# Designing a minibinder for a Deinococcus RES domain-containing protein

The starting design is a 69-residue minibinder aimed at a RES domain-containing protein from Deinococcus. Every structure and binding outcome here comes from computer prediction, not from experiment.

Target sequence: MLYMFKQQFVSKNQTYVHAQPVDGPVTTAPHWFDDAPISLIPPHPTYQLNTQCVGVDLLPTGDIKSLYSEALIDVLAAFDVRFEIFPVTLLDRAGKEASKRYALFHLLEVQSPVARRVPDAHGVMQLLPMSQRFAADAPSIFRPATHANLIFVTPSVKEAIETRGLSGCAFEAVDDHFAPRSFNPR

Starting design: MEEKLEEQAQKIVDVLRKNGYKIKEVLVYEKGNIVEVYLKDGKIFIFYLDDDKNVAMTSAYGLLPELQQ

Co-folded model of the target and the binder:
Amino acid sequence: MLYMFKQQFVSKNQTYVHAQPVDGPVTTAPHWFDDAPISLIPPHPTYQLNTQCVGVDLLPTGDIKSLYSEALIDVLAAFDVRFEIFPVTLLDRAGKEASKRYALFHLLEVQSPVARRVPDAHGVMQLLPMSQRFAADAPSIFRPATHANLIFVTPSVKEAIETRGLSGCAFEAVDDHFAPRSFNPR
Amino acid sequence: MEEKLEEQAQKIVDVLRKNGYKIKEVLVYEKGNIVEVYLKDGKIFIFYLDDDKNVAMTSAYGLLPELQQ
Repeated sequence: MLYMFKQQFVSKNQTYVHAQPVDGPVTTAPHWFDDAPISLIPPHPTYQLNTQCVGVDLLPTGDIKSLYSEALIDVLAAFDVRFEIFPVTLLDRAGKEASKRYALFHLLEVQSPVARRVPDAHGVMQLLPMSQRFAADAPSIFRPATHANLIFVTPSVKEAIETRGLSGCAFEAVDDHFAPRSFNPR
Repeated sequence: MEEKLEEQAQKIVDVLRKNGYKIKEVLVYEKGNIVEVYLKDGKIFIFYLDDDKNVAMTSAYGLLPELQQ
């Protein structure tokens, strides 16, 4: 069983808590979707909260990637997976330093799903459920190669995050009609 | 609910086209409330929706004010 690790938006004063990069976008495609280390270490990037206080461990941004609190990173660091972190300076709404205990997180574990088919209850050949399309020795935290903006985690990782009581974190079972589909606009 | 999601995905596409973006592909993650837009120039915009299927956050923040609140 696998879970998609995703943001749970936290409201304060009827707006979602988030941070924006002060000097323009920091995380951009394709570099932040690659399984290779970021070749240039970004300068100490600065993000500004839309609120006065920090309180969200998986903190949404106006970039492709969210900010991870040190508490969240410490939980993930207990699992034997490869990632990079790039510390940021986080300012409050007034522009005062609110925290230096947040970072950009770049997961280096990428797994390609196998395209194996099995018969369903009616004998029709179907792709295996998404959670069953990865090697048994896959890392506990990884990005599926076909959907490199997603993070899949094992139940043990999910439980570790939940036990820590972190905010802004949510999980969706991968097999519950989660798989993306193409949308054909008019 | 699926109709709301498709309506929001269509609105996102309409706003992007109005602003001159050339779209290659749109992916919808129904359970995750995510719309991903792949542009012909290789750029990617991600739209995170709330439970009412409104855009809660996007990697295009500040570029497409029609979609932000």

The binder's first helix lies against target Phe183, Pro185 and Arg186, while its first strand makes backbone hydrogen bonds with target Arg181 and Phe183. Binder Glu36, in the second strand, hydrogen-bonds to target Asn149. The third and fourth strands meet a largely nonpolar surface that includes target Phe9, Tyr16 and Phe33.

Changed residues are always the binder's, and each trial is compared with the running best, initially this design.

## Trial 1: aspartate in place of Gln10, phenylalanine in place of Leu27, glutamate in place of Thr58

Determine whether predicted binding rises after these changes.

Result: No, it falls sharply, and the starting design stays.

Gln10, in the first helix, rests on target Pro185 and hydrogen-bonds to the backbone of target Arg186, a reach that the shorter aspartate may lack. Leu27 and Thr58 only graze the target. The variant has no reliable pose, so the cause is uncertain.

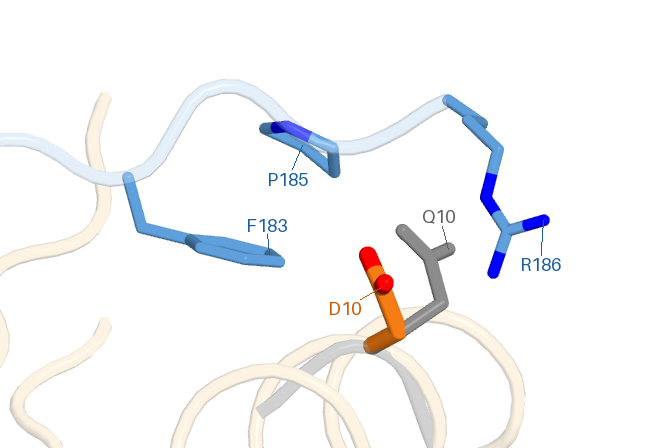
Aspartate in place of Gln10, overlaid on the earlier pose near target Phe183, Pro185 and Arg186, with the old side chain gray, the new orange and target residues blue. The close-ups each come from a single predicted structure, whose polar contacts are dashed; the text counts only contacts that most of the models share.

## Trial 2: leucine in place of Glu30, valine in place of Ile46, phenylalanine in place of Asp50

Does this variant enhance modelled binding?

Result: No, it reduces it, and the changes are dropped.

Loop residue Asp50 hydrogen-bonds to target Tyr16, which a phenylalanine side chain cannot do. Valine shortens the already light reach of Ile46 toward target Phe33 and Ile64, while Glu30 only skims target Arg181. Without a dependable pose, these effects cannot be separated.

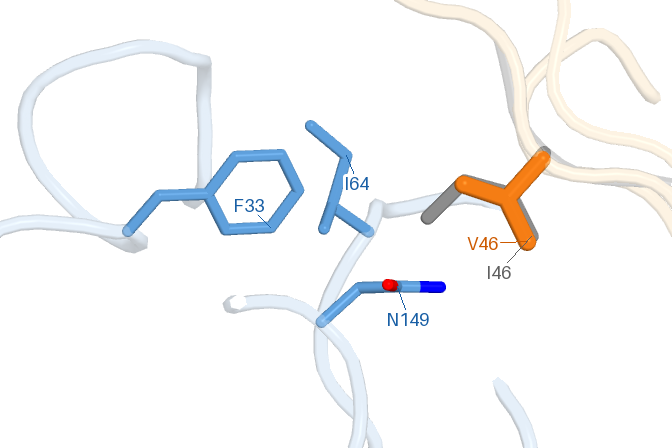
Valine in place of Ile46, overlaid on the earlier pose near target Phe33, Ile64 and Asn149.

## Trial 3: threonine in place of Met57, threonine in place of Ser59, proline in place of Tyr61

Report the expected binding outcome relative to the running best.

Result: Likely impaired, so the starting design remains.

In the fourth strand, Thr57 keeps target Phe9 and His18 but loses target Pro60 and Thr61. Thr59 gives up the serine's contact with target Ile64, and Pro61, in the second helix, loses target His18. Together they seem to leave this patch less well covered.

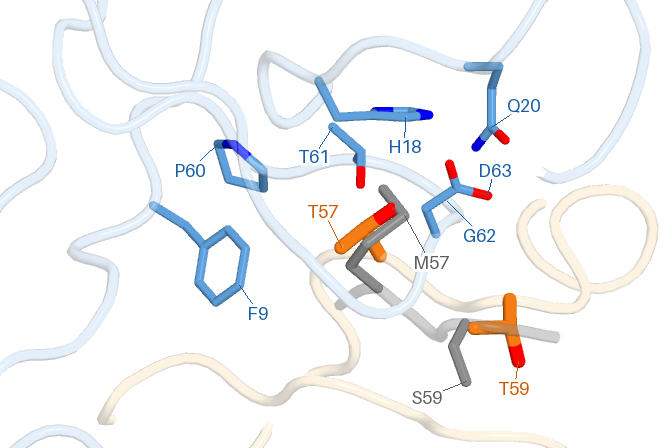
Threonines in place of Met57 and Ser59, with target Phe9, His18, Pro60, Thr61, Gly62 and Asp63.

## Trial 4: lysine in place of Ala56

Does this change reduce predicted affinity?

Result: Yes, it reduces it, and alanine is kept.

Ala56, in the fourth strand, nestles against target Phe9 and Tyr16. No clear pose emerges with lysine, but a long, charged side chain plausibly fits poorly against these rings.

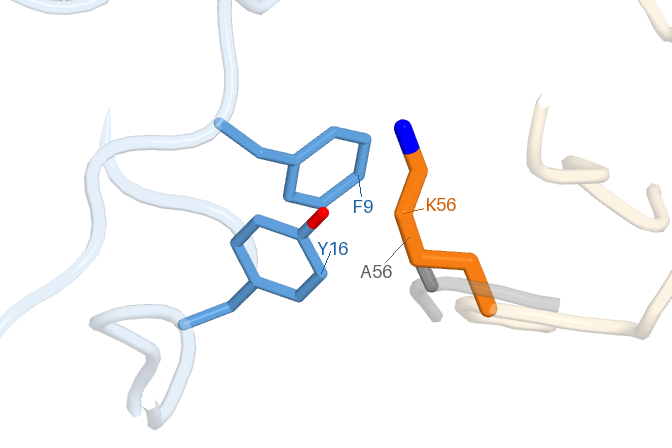
Lysine in place of Ala56, with target Phe9 and Tyr16.

## Trial 5: serine in place of Glu36

What does this change do to predicted affinity?

Result: It reduces it, so glutamate stays.

Serine can form hydrogen bonds, but may be too short to reach the glutamate's partner, target Asn149. The variant's placement is too uncertain to confirm this.

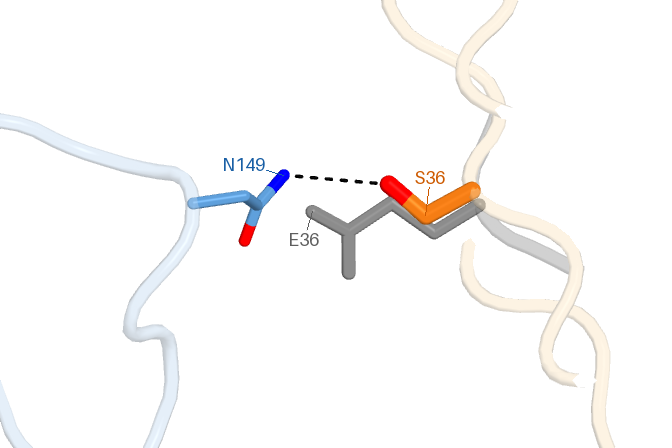
Serine in place of Glu36, with target Asn149.

## Trial 6: proline in place of Glu6, methionine in place of Lys31, asparagine in place of Ser59

Is it true that these changes would leave modelled binding unaffected?

Result: No, it would rise, and this variant becomes the running best.

In the loop after the first strand, Lys31 lies against target Asp176, His177 and Phe178. Met31 keeps Phe178 and reaches target Met4, Glu172 and Val174, mostly nonpolar company that may suit an uncharged chain. Pro6 loses a salt bridge to target Arg181 but still touches target Phe183. Asn59 trades target Ile64 for Asp63. No single change can claim the gain.

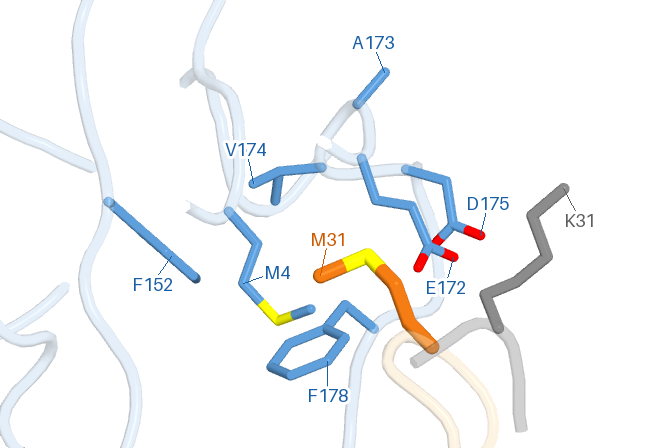
Methionine in place of Lys31, with target Met4, Phe152, Glu172, Val174 and Phe178.

## Trial 7: arginine in place of Lys4, leucine in place of Ala56, lysine in place of Met57

Determine whether computed binding rises after these changes.

Result: No, it falls steeply, and none is kept.

Lys4 hardly meets the target, but Ala56 and Met57 both lean on target Phe9. Leucine adds bulk there, and lysine adds charge. Crowding at position 56 would also fit trial 4, though no trustworthy pose is available to check.

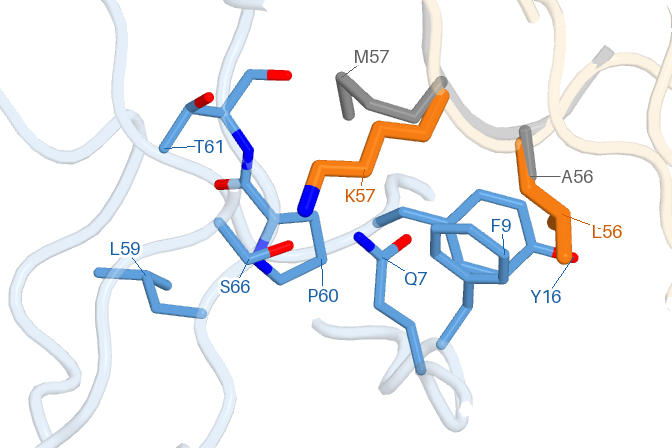
Lysine in place of Met57 and leucine in place of Ala56, overlaid on the earlier pose near target Phe9, Tyr16, Pro60 and Thr61.

## Trial 8: serine in place of Glu2, methionine in place of Val26, tryptophan in place of Ile34

Does this variant enhance predicted binding?

Result: No, it reduces it, leaving the running best unchanged.

Met26 preserves the first strand's backbone bond to target Phe183 but loses the valine's contact with target Pro185. Trp34 settles against target Met4 and Leu150, where isoleucine only brushes Leu150, so added contact does not guarantee a gain. Position 2 has no lasting contact either way.

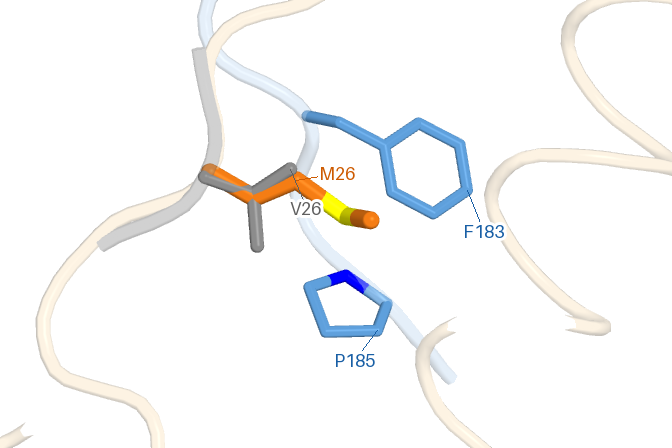
Methionine in place of Val26, with target Phe183 and Pro185.

## Trial 9: serine in place of Ile34

Report the expected binding outcome of this change.

Result: Likely impaired, so isoleucine stays.

A faint contact with target Leu150 becomes a faint one with target Asn149, which explains little. Branched isoleucine favors strands and may support the binder's own sheet.

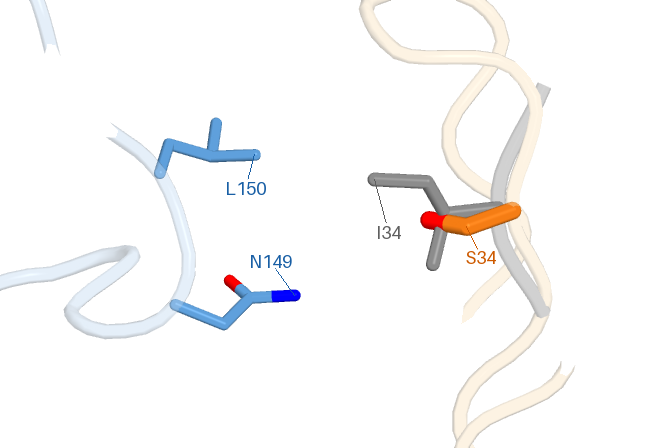
Serine in place of Ile34, with target Asn149 and Leu150.

## Trial 10: tyrosine in place of Glu25

Does this change reduce predicted affinity?

Result: No, it leaves it about as is, and the running best stands.

Glu25, in the first strand, hydrogen-bonds to target Ser182, whereas tyrosine merely skims target Ser182 through Pro185. That bond appears dispensable.

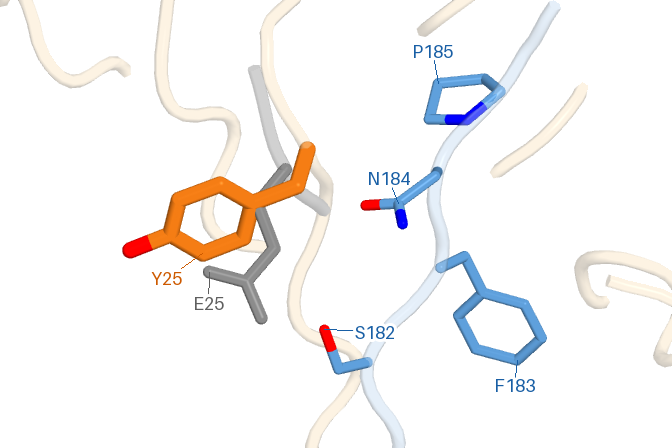
Tyrosine in place of Glu25, with target Ser182, Phe183, Asn184 and Pro185.

## Trial 11: glycine in place of Asn59

What does this change do to modelled affinity?

Result: It raises it greatly, and glycine is carried forward.

Asn59 rests on target Asp63, whereas Gly59 makes a backbone-to-backbone hydrogen bond with target Gly62. Having no side chain, glycine probably lets the two loops approach closely. Elsewhere, Met31 leaves target Val174 for Met130, His147 and Leu150, and Asp50 loses its bond to target Tyr16.

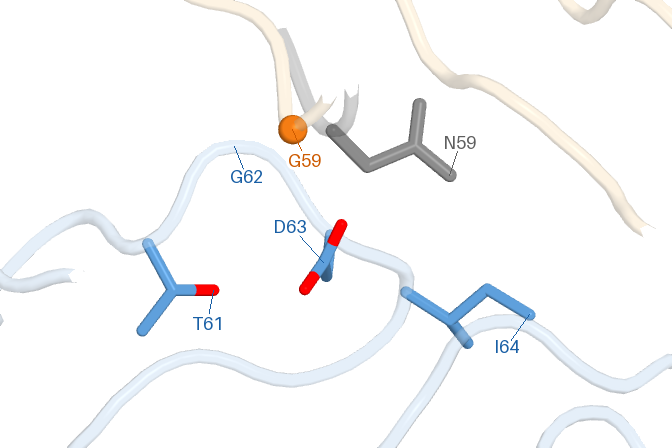
Glycine in place of Asn59, with target Thr61, Gly62, Asp63 and Ile64.

## Trial 12: serine in place of Leu5, aspartate in place of Glu25, lysine in place of Glu36

Is it true that these changes would leave predicted binding unaffected?

Result: No, it would drop a long way, and they are discarded.

Ser5 loses the leucine's contact with target Phe183, and the first helix shifts against that ring. Asp25 loses target Ser182, a bond that seemed expendable in trial 10. Lys36 still bonds to target Asn149 but reverses the charge. The contacts do not single out a cause.

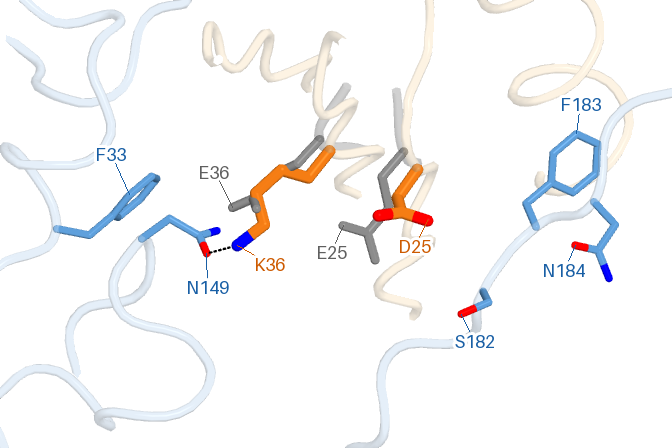
Lysine in place of Glu36 and aspartate in place of Glu25, with target Phe33, Asn149, Ser182 and Phe183.

## Trial 13: lysine in place of Glu25, alanine in place of Val28, methionine in place of Ile46

Determine whether predicted binding rises after these changes.

Result: Yes, it rises, and all three join the running best.

In the third strand, Met46 keeps the isoleucine's contact with target Ile64 and adds target Phe33 and Asp63, perhaps through its longer reach. Ala28 retains the backbone bond to target Arg181 but leaves target Phe183, which binder Ala9 and Gln10 now touch. Lys25 gives up target Ser182. The gain belongs to the combination.

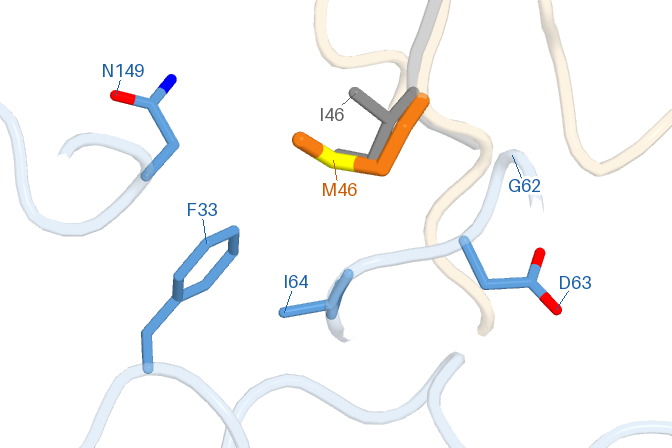
Methionine in place of Ile46, with target Phe33, Asp63, Ile64 and Asn149.

## Trial 14: tyrosine in place of Pro6, leucine in place of Val26, leucine in place of Lys43

Does this variant enhance computed binding?

Result: No, it reduces it greatly, and the running best holds.

Tyr6 gains a hydrogen bond to target Arg181, but Leu26 loses the backbone bond to target Phe183. Leu43, in the third strand, largely gives up the lysine's contacts with target Pro25 and Thr28. Disturbed strand pairing may contribute, though no change is isolated.

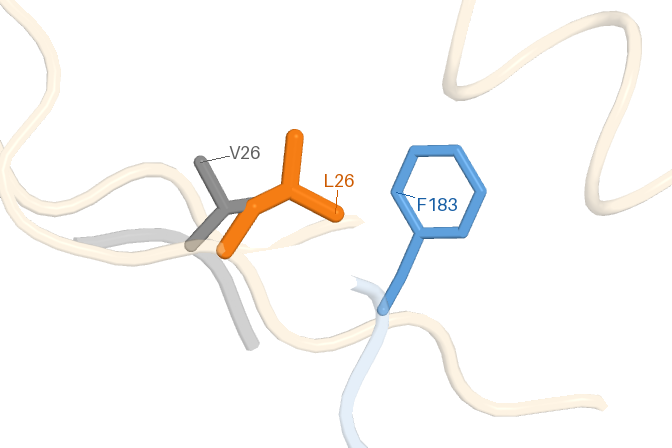
Leucine in place of Val26, with target Phe183.

## Trial 15: arginine in place of Gln10, glutamine in place of Ala28, phenylalanine in place of Met57

Report the expected binding outcome relative to the running best.

Result: Likely much impaired, so these changes are set aside.

Arginine brings positive charge near target Arg186, glutamine adds bulk at the paired strand, and a rigid ring replaces flexible methionine against target Phe9 and His18. Any could hurt, but no convincing pose distinguishes them.

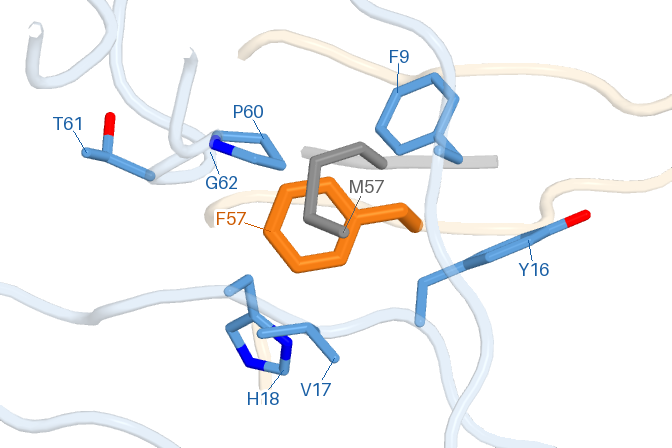
Phenylalanine in place of Met57, with target Phe9, Tyr16, His18, Pro60, Thr61 and Gly62.

## The final design

The overall best comes from trial 13 and carries Pro6, Lys25, Ala28, Met31, Met46 and Gly59. It is predicted to bind far better than the starting design, with a confidently modelled interface.

Final sequence: MEEKLPEQAQKIVDVLRKNGYKIKKVLAYEMGNIVEVYLKDGKIFMFYLDDDKNVAMTGAYGLLPELQQ

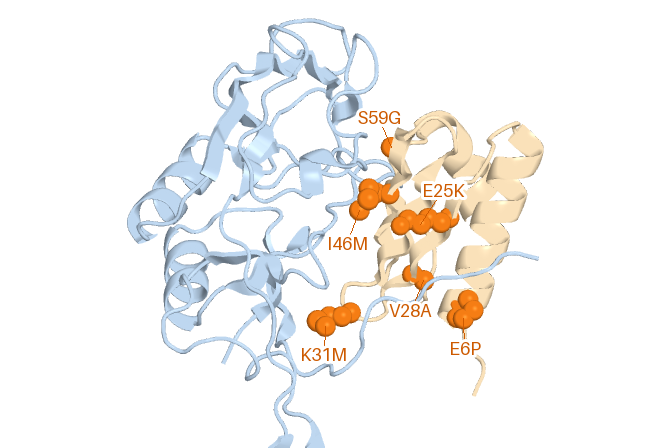
The final complex, with the target pale blue, the binder pale orange and side chains that differ from the start as orange spheres.

## What this target wants

The predictions favor backbone pairing: binder Val26 and Ala28 with target Phe183 and Arg181, binder Ile44 with target Thr28, and binder Gly59 with target Gly62. Glycine at 59 is the clearest gain from a single change.

They also favor flexible nonpolar side chains: binder Met31 among target Met4, Met130 and Leu150, binder Met46 against target Phe33 and Ile64, and binder Met57 on target Phe9 and His18. Binder Gln10 and Glu36 supply polar reach to target Arg186 and Asn149. Support for Gln10 and the methionines comes only from combined changes.

The predictions favor keeping position 56 small and avoiding serine at 34 or 36. Larger residues at 26 and replacements at 10 or 57 also warrant caution, though these were never tried alone.